Engineer: The target is a thioredoxin-dependent peroxiredoxin from Alphaproteobacteria: MREGLRLPSVELPATTGGSIDLSTLEERALLVLYPWTGRPGTPNPPRWDDIPGAHGSTPELEGFRDSAERFENAGIAIFGLSRQDTAWQRELAERLSLSFPLLSDVDDKLWPALGAPTFETGGEIYLKRATLLVENGQVAAVFADIADPAGHATDLLQRLLG

The starting binder is a nanobody: QVQLVETGGGLVQPGGSLRLSCTASGFTSDIITEYWVRQAPGKGLEWLSGIKPNGGYTSYARSVKGRFTISRDNAKNTLYLQMNSLQPDDTAVYFCVKLTYDREKREVDAYWGQGTQVTVSS

In silico complex, binder last:
């Protein structure tokens, strides 16, 4: 993933219904890549505690939810992205009352063209945590190595608006 | 030596058909997916169609659904894209892409062919 990369034209299913093609957006957007979210009573993937950065997607998305109005007022849309399917993502979006779409790349259409880094456990591949600022269909900034997923949205507000 | 070679491009009149081929050699890693993308002059990449090796699963972009068909011949290690009802806005360079998982590095590698030109013009 690098600044200046043009997003491919792909349609991804969205938790808000239908499909979204990020390459056609004219406003600025944050694309929040996250590995995986669990459900109450469902075990984590194998070795989840041992993989740096695997945990934290739920509090990360809650942070973006809590800051969503401030991003919207600044003209910045929010989209989440993972390899989980839409039905799985929708359960979380409803439980957390997310105001922004989660996009499913279960079909591996977008993340490879972005060059998004991954990790594997239990025979399944997960996106490493990162956030892209997208402007005019291109990657304008890359935010990786997120040490505090819960505080990430607030950190981005400060960097982008401060 | 990992190689992807696309063939089958060329000049065709509107309404015509072409079949693109992508022959792979030298791959030893686990295959995640194979797909076709295109790039029209002055435009970004457009994902067209993908096929997964382990499920028979195929998918298509809305712009080509019903006109294009992806398929694979495992004996020849060749990926195909049958393109029917071609129109001038299908003019582009077409690339095959193979995603593989490297278990030793725990990384995904993307391999791209050199591309084949398709021109639809009367």
């Amino acid at each position: 993933m690098r600044e200046g990369l043009r997003l491919p034209s792909v349609e991804l299913p969205a938790t808000t219904g239908g499909s979204i093609d990020l390459s056609t957006l004219e406003e600025r957007a944050l694309l929040v890549l996250y590995p995986w979210t669990g459900r109450p009573g469902t075990p984590n993937p194998p070795r989840w505690d041992d993989i740096p950065g695997a945990h934290g997607s739920t509090p990360e998305l809650e942070g973006f939810r809590d800051s969503a109005e401030r991003f919207e007022n600044a003209g910045i849309a929010i989209f989440g992205l993972s390899r989980q399917d839409t039905a799985w993502q929708r359960e979380l979006a409803e439980r957390l009352s997310l105001s922004f779409p989660l996009l499913s790349d279960v079909d591996d259409k977008l993340w490879p063209a972005l060059g998004a880094p991954t990790f594997e456990t239990g025979g399944e591949i997960y996106l490493k945590r990162a956030t892209l600022l997208v402007e005019n269909g291109q990657v304008a900034a890359v935010f990786a190595d997120i040490a505090d997923p819960a505080g990430h949205a607030t950190d981005l507000l400060q960097r982008l608006l401060g | 030596q990992v190689q992807l070679v696309e063939t089958g491009g060329g000049l065709v009149q509107p309404g015509g058909s072409l079949r693109l081929s992508c022959t792979a050699s030298g791959f030893t890693s686990d295959i995640i997916t194979e797909y076709w993308v295109r790039q029209a002059p002055g435009k970004g990449l457009e994902w067209l169609s993908g096929i997964k090796p382990n499920g028979g699963y195929t998918s298509y972009a809305r712009s080509v659904k019903g006109r294009f068909t992806i398929s694979r011949d495992n004996a020849k290690n060749t990926l195909y894209l049958q393109m029917n009802s071609l129109q001038p806005d299908d003019t582009a360079v077409y690339f095959c892409v193979k995603l593989t998982y490297d278990r030793e590095k725990r990384e995904v590698d993307a391999y791209w062919g050199q591309g084949t030109q398709v021109t639809v013009s009367s």

How does it sit?

Analyst: All structures and binding effects here are computed estimates, untested by experiment. Numbering runs sequentially along each chain, not by an antibody scheme.

In the binder's framework, L45 and W47 form backbone hydrogen bonds with target S9, W47 rests against target V10 and K109, and R62 makes a salt bridge with target E11. In CDR2, K52 pairs with target D108 and Y57 hydrogen-bonds to target D107. In CDR3, L99 meets target P112, V108 meets target W111, and Y101 lies against target E120 and I125. This design is our initial running best.

Engineer: What does K52Y in CDR2 do?

Analyst: It gives a far poorer predicted binder. Lysine, although near the target's positive R83, lies against D107 and forms a salt bridge with D108. Tyrosine has no charge to offer those acids, which probably explains the loss, though the candidate cannot be placed reliably.

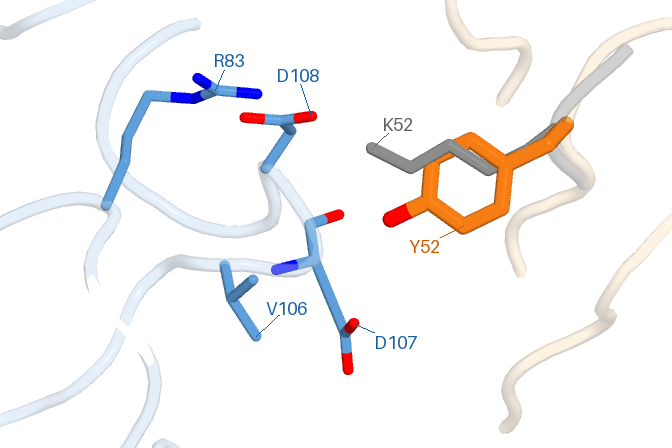
K52Y laid onto the earlier pose, with the old side chain gray, the new one orange, and target R83, V106, D107 and D108 blue. Only one of the repeated predictions is pictured each time, with dashes for its possible hydrogen bonds; some don't hold up in repeat predictions, and the text doesn't count them.

Engineer: And L99V, in CDR3?

Analyst: That change is predicted to be harmless, but brings no gain, so leucine stays. Valine keeps the contact with target P112 and also touches W111, suggesting that a smaller branched hydrocarbon can do the same job.

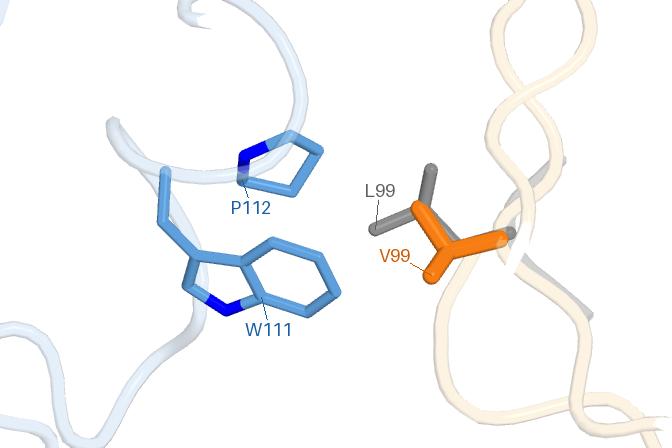
L99V with target W111 and P112.

Engineer: How about L99S?

Analyst: It is predicted to diminish binding sharply. No dependable pose emerges, but a small, polar serine would presumably cover the ring of target P112 poorly.

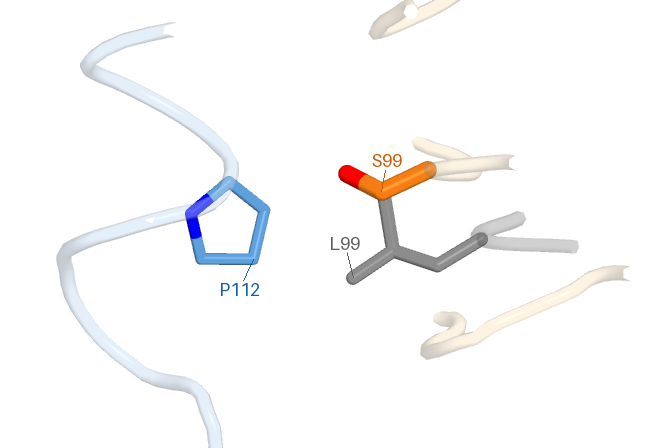
L99S with target P112.

Engineer: What about an aromatic there, L99Y?

Analyst: It comes out behind in the prediction, and its placement is uncertain. Tyrosine may be too bulky for the space leucine occupies beside target P112.

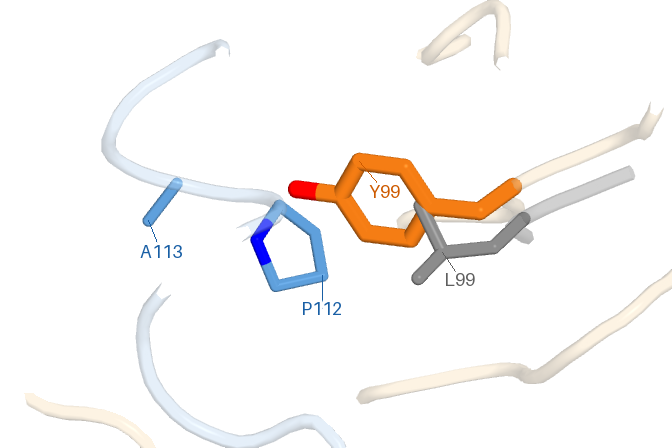
L99Y with target P112 and A113.

Engineer: How does Y35N in CDR1 fare?

Analyst: This candidate is a much poorer predicted binder, with no settled pose. Y35 only grazes target D108 and P112, so its contacts hardly explain the size of the loss. The ring might support the nanobody's own binding surface.

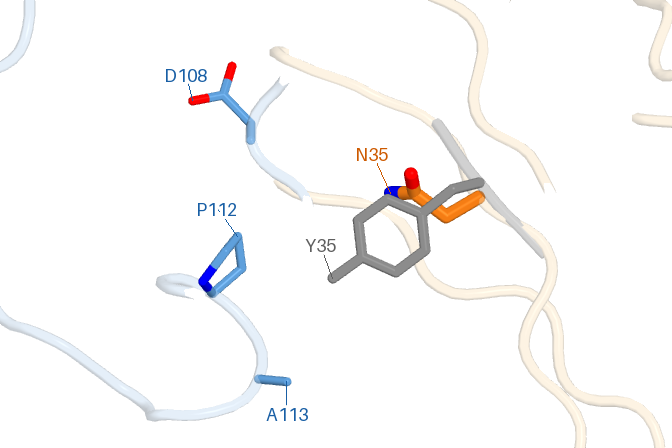
Y35N with target D108, P112 and A113.

Engineer: Back in CDR3, what does L99M do?

Analyst: It is predicted to be very harmful. Leucine's contact with target P112 gives way to an uncertain pose. Methionine is also hydrophobic, so a compact, branched shape, shared by leucine and valine, seems to matter.

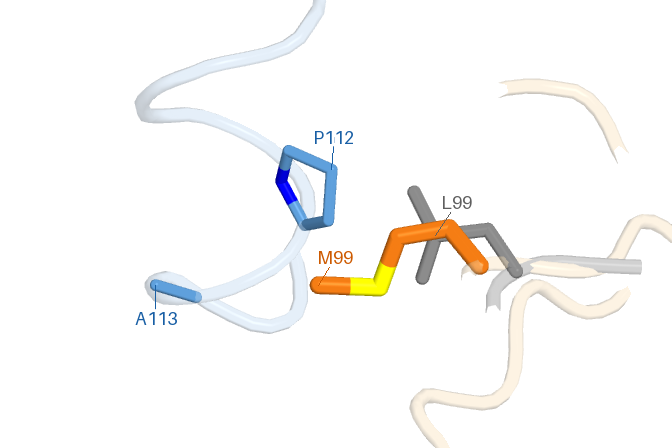
L99M with target P112 and A113.

Engineer: And A110Q, further along that loop?

Analyst: It comes out ahead in the prediction and becomes the running best. Neither alanine nor glutamine touches the target consistently here. Meanwhile, binder Y57 loses its contacts with target D107, and binder R62 its packing against target E11. The contacts leave this gain unexplained.

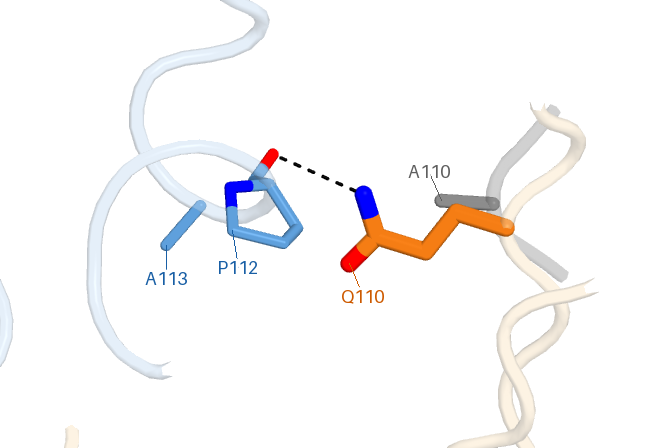
A110Q with target P112 and A113.

Engineer: With Q110 carried forward, what does K52D do?

Analyst: It is predicted to diminish binding greatly. Lysine's salt bridge with target D108 is no longer possible, and the candidate has no reliable pose. Facing an acid with another acid probably adds repulsion.

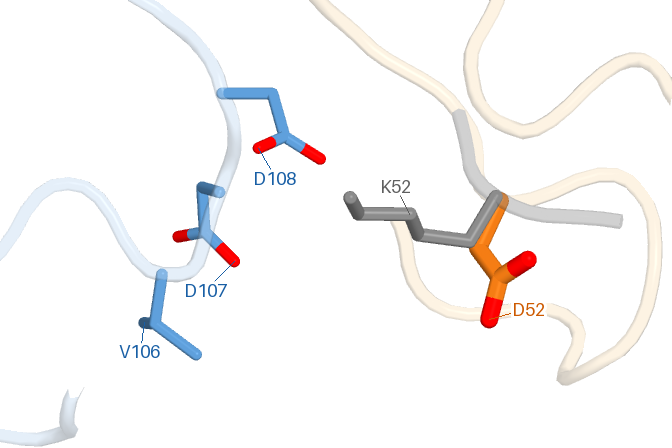
K52D laid onto the earlier pose, with target V106, D107 and D108.

Engineer: And K52Y on this background?

Analyst: It again falls far behind in the prediction, without a clear placement. Q110 apparently cannot compensate for losing the charge pair with target D108.

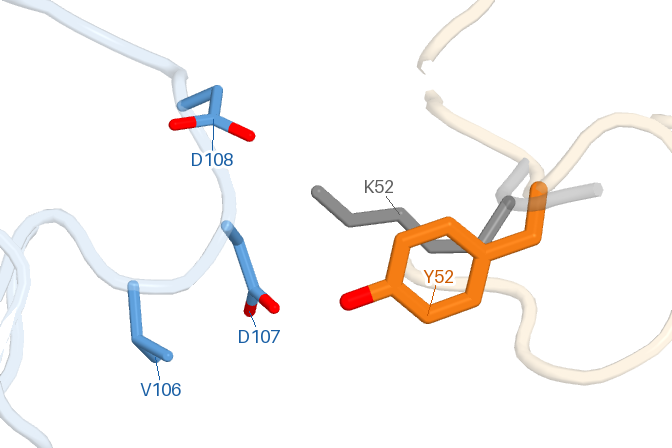
K52Y laid onto the earlier pose, with target V106, D107 and D108.

Engineer: What happens with Y35F?

Analyst: It gives a far better predicted binder and joins A110Q in the running best. Tyrosine has no consistent target contact in the preceding design, and phenylalanine only brushes target D108 and P112. Elsewhere, binder L45 gains contact with target P8, Y57 recovers its hydrogen bond to target D107, and R62 settles against target E11, while binder I32 leaves target I125. Given the Y35N result, a ring without the polar hydroxyl may help the whole face sit better.

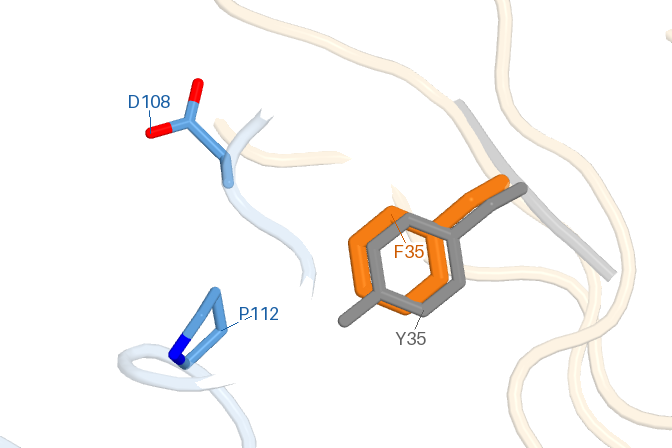
Y35F with target D108 and P112.

Engineer: How about Y57R in CDR2?

Analyst: It is predicted to boost binding, and is carried forward. Both side chains lie against target D107, but arginine replaces tyrosine's hydrogen bond with a salt bridge. A positive charge plausibly suits this acidic loop, even though binder V108 loses a contact with target I125.

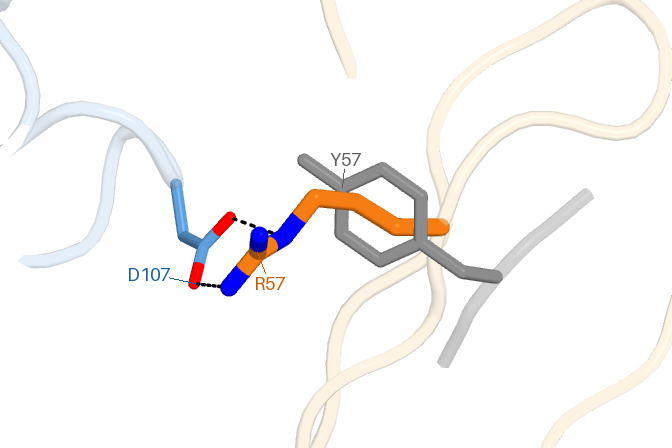
Y57R with target D107.

Engineer: What does R106G in CDR3 do?

Analyst: It comes out about level in the prediction, so arginine stays. Binder R106 sits near the similarly charged target R47, while glycine makes no lasting contact. Any repulsion may be minor, or its relief offset by a floppier loop.

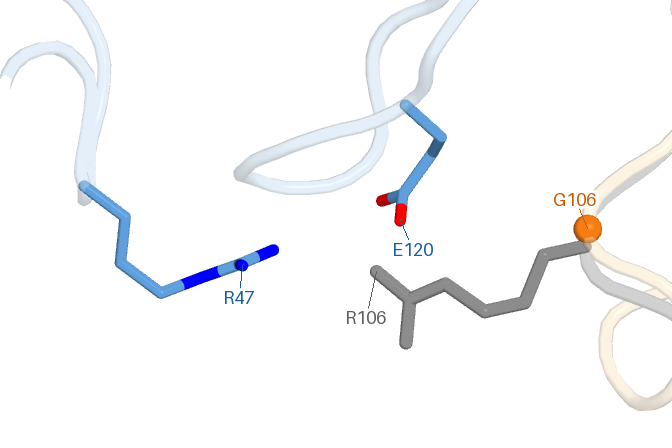
R106G with target R47 and E120.

Engineer: And T33F in CDR1?

Analyst: That is predicted to be very harmful. Phenylalanine touches target D108 as threonine does, but binder K52 and R57 lose their packing against target D107, and binder Y101 loses target I125. The larger ring may wedge the surfaces apart.

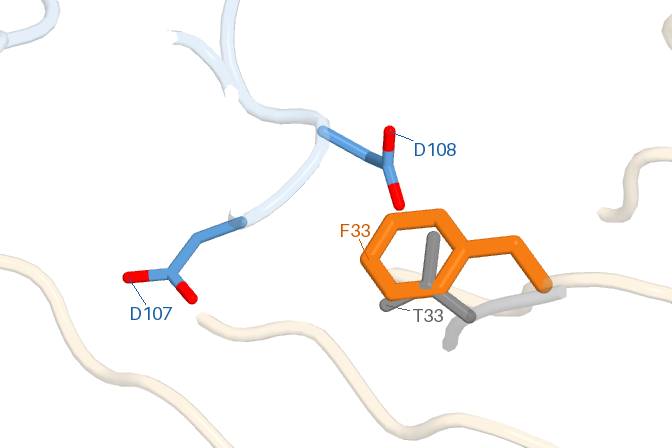
T33F with target D107 and D108.

Engineer: How does Q110V compare?

Analyst: Predicted binding is essentially unchanged, and glutamine stays. In the running best, Q110 now rests on target P112 and hydrogen-bonds to its backbone; valine keeps only the packing. Binder R57 and R62 also lose packing, but L99 reaches target D108, and target E120 gains a hydrogen bond from binder Y101 and a salt bridge from binder R106. These shifts may cancel out.

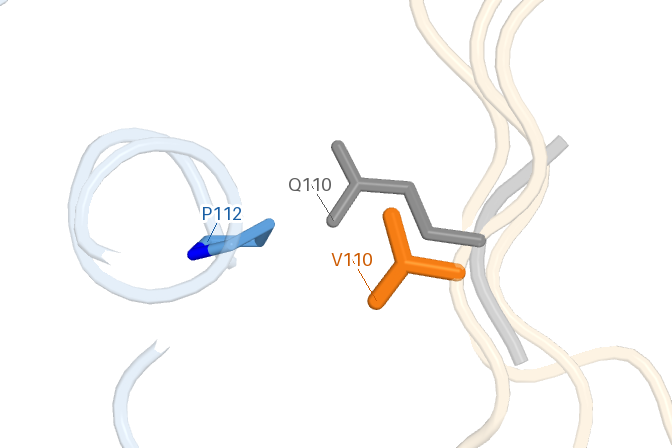
Q110V with target P112.

Engineer: What does K52D do with R57 present?

Analyst: The candidate is a far poorer predicted binder and cannot be placed with confidence. Here lysine pairs with target D108, lies against D107 and hydrogen-bonds to the V106 backbone. Aspartate likely forfeits that network, and binder R57 does not appear to substitute.

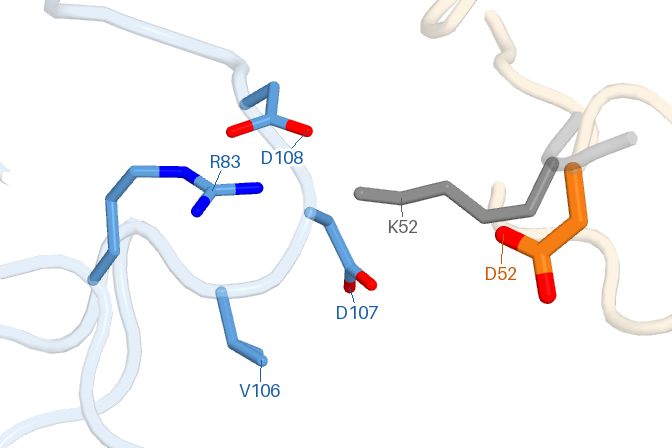
K52D laid onto the earlier pose, with target R83, V106, D107 and D108.

Engineer: Which design ranks highest overall?

Analyst: The one carrying Y35F, Y57R and A110Q, a far better predicted binder than the start, with a confidently modeled interface: QVQLVETGGGLVQPGGSLRLSCTASGFTSDIITEFWVRQAPGKGLEWLSGIKPNGGRTSYARSVKGRFTISRDNAKNTLYLQMNSLQPDDTAVYFCVKLTYDREKREVDQYWGQGTQVTVSS

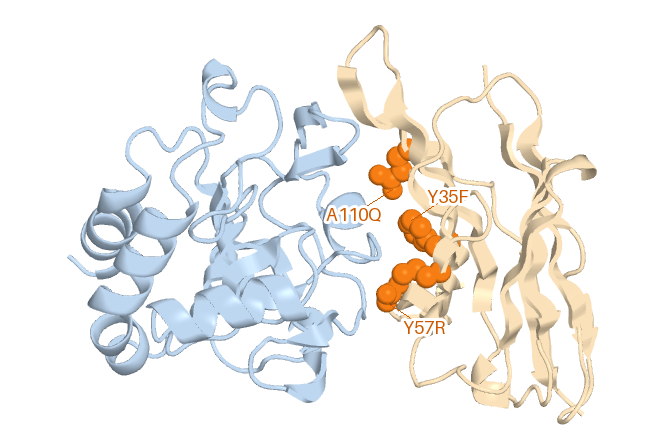
The final complex, with the target pale blue, the binder pale orange, and the side chains from Y35F, Y57R and A110Q as orange spheres.

Engineer: So what does this target want from a binder?

Analyst: The predictions favor positive side chains facing target D107 and D108: lysine at binder position 52 and arginine at 57. Against target W111 and P112, they favor leucine or valine at 99, with glutamine or valine at 110. Phenylalanine is preferred at 35, probably for indirect reasons. Framework L45, W47 and R62 hold the target's P8 to E11 stretch in the models, and binder Y101 and V108 add packing, though no candidate varies them. The predictions argue against tyrosine or aspartate at 52, serine, tyrosine or methionine at 99, asparagine at 35, and a bulky ring at 33.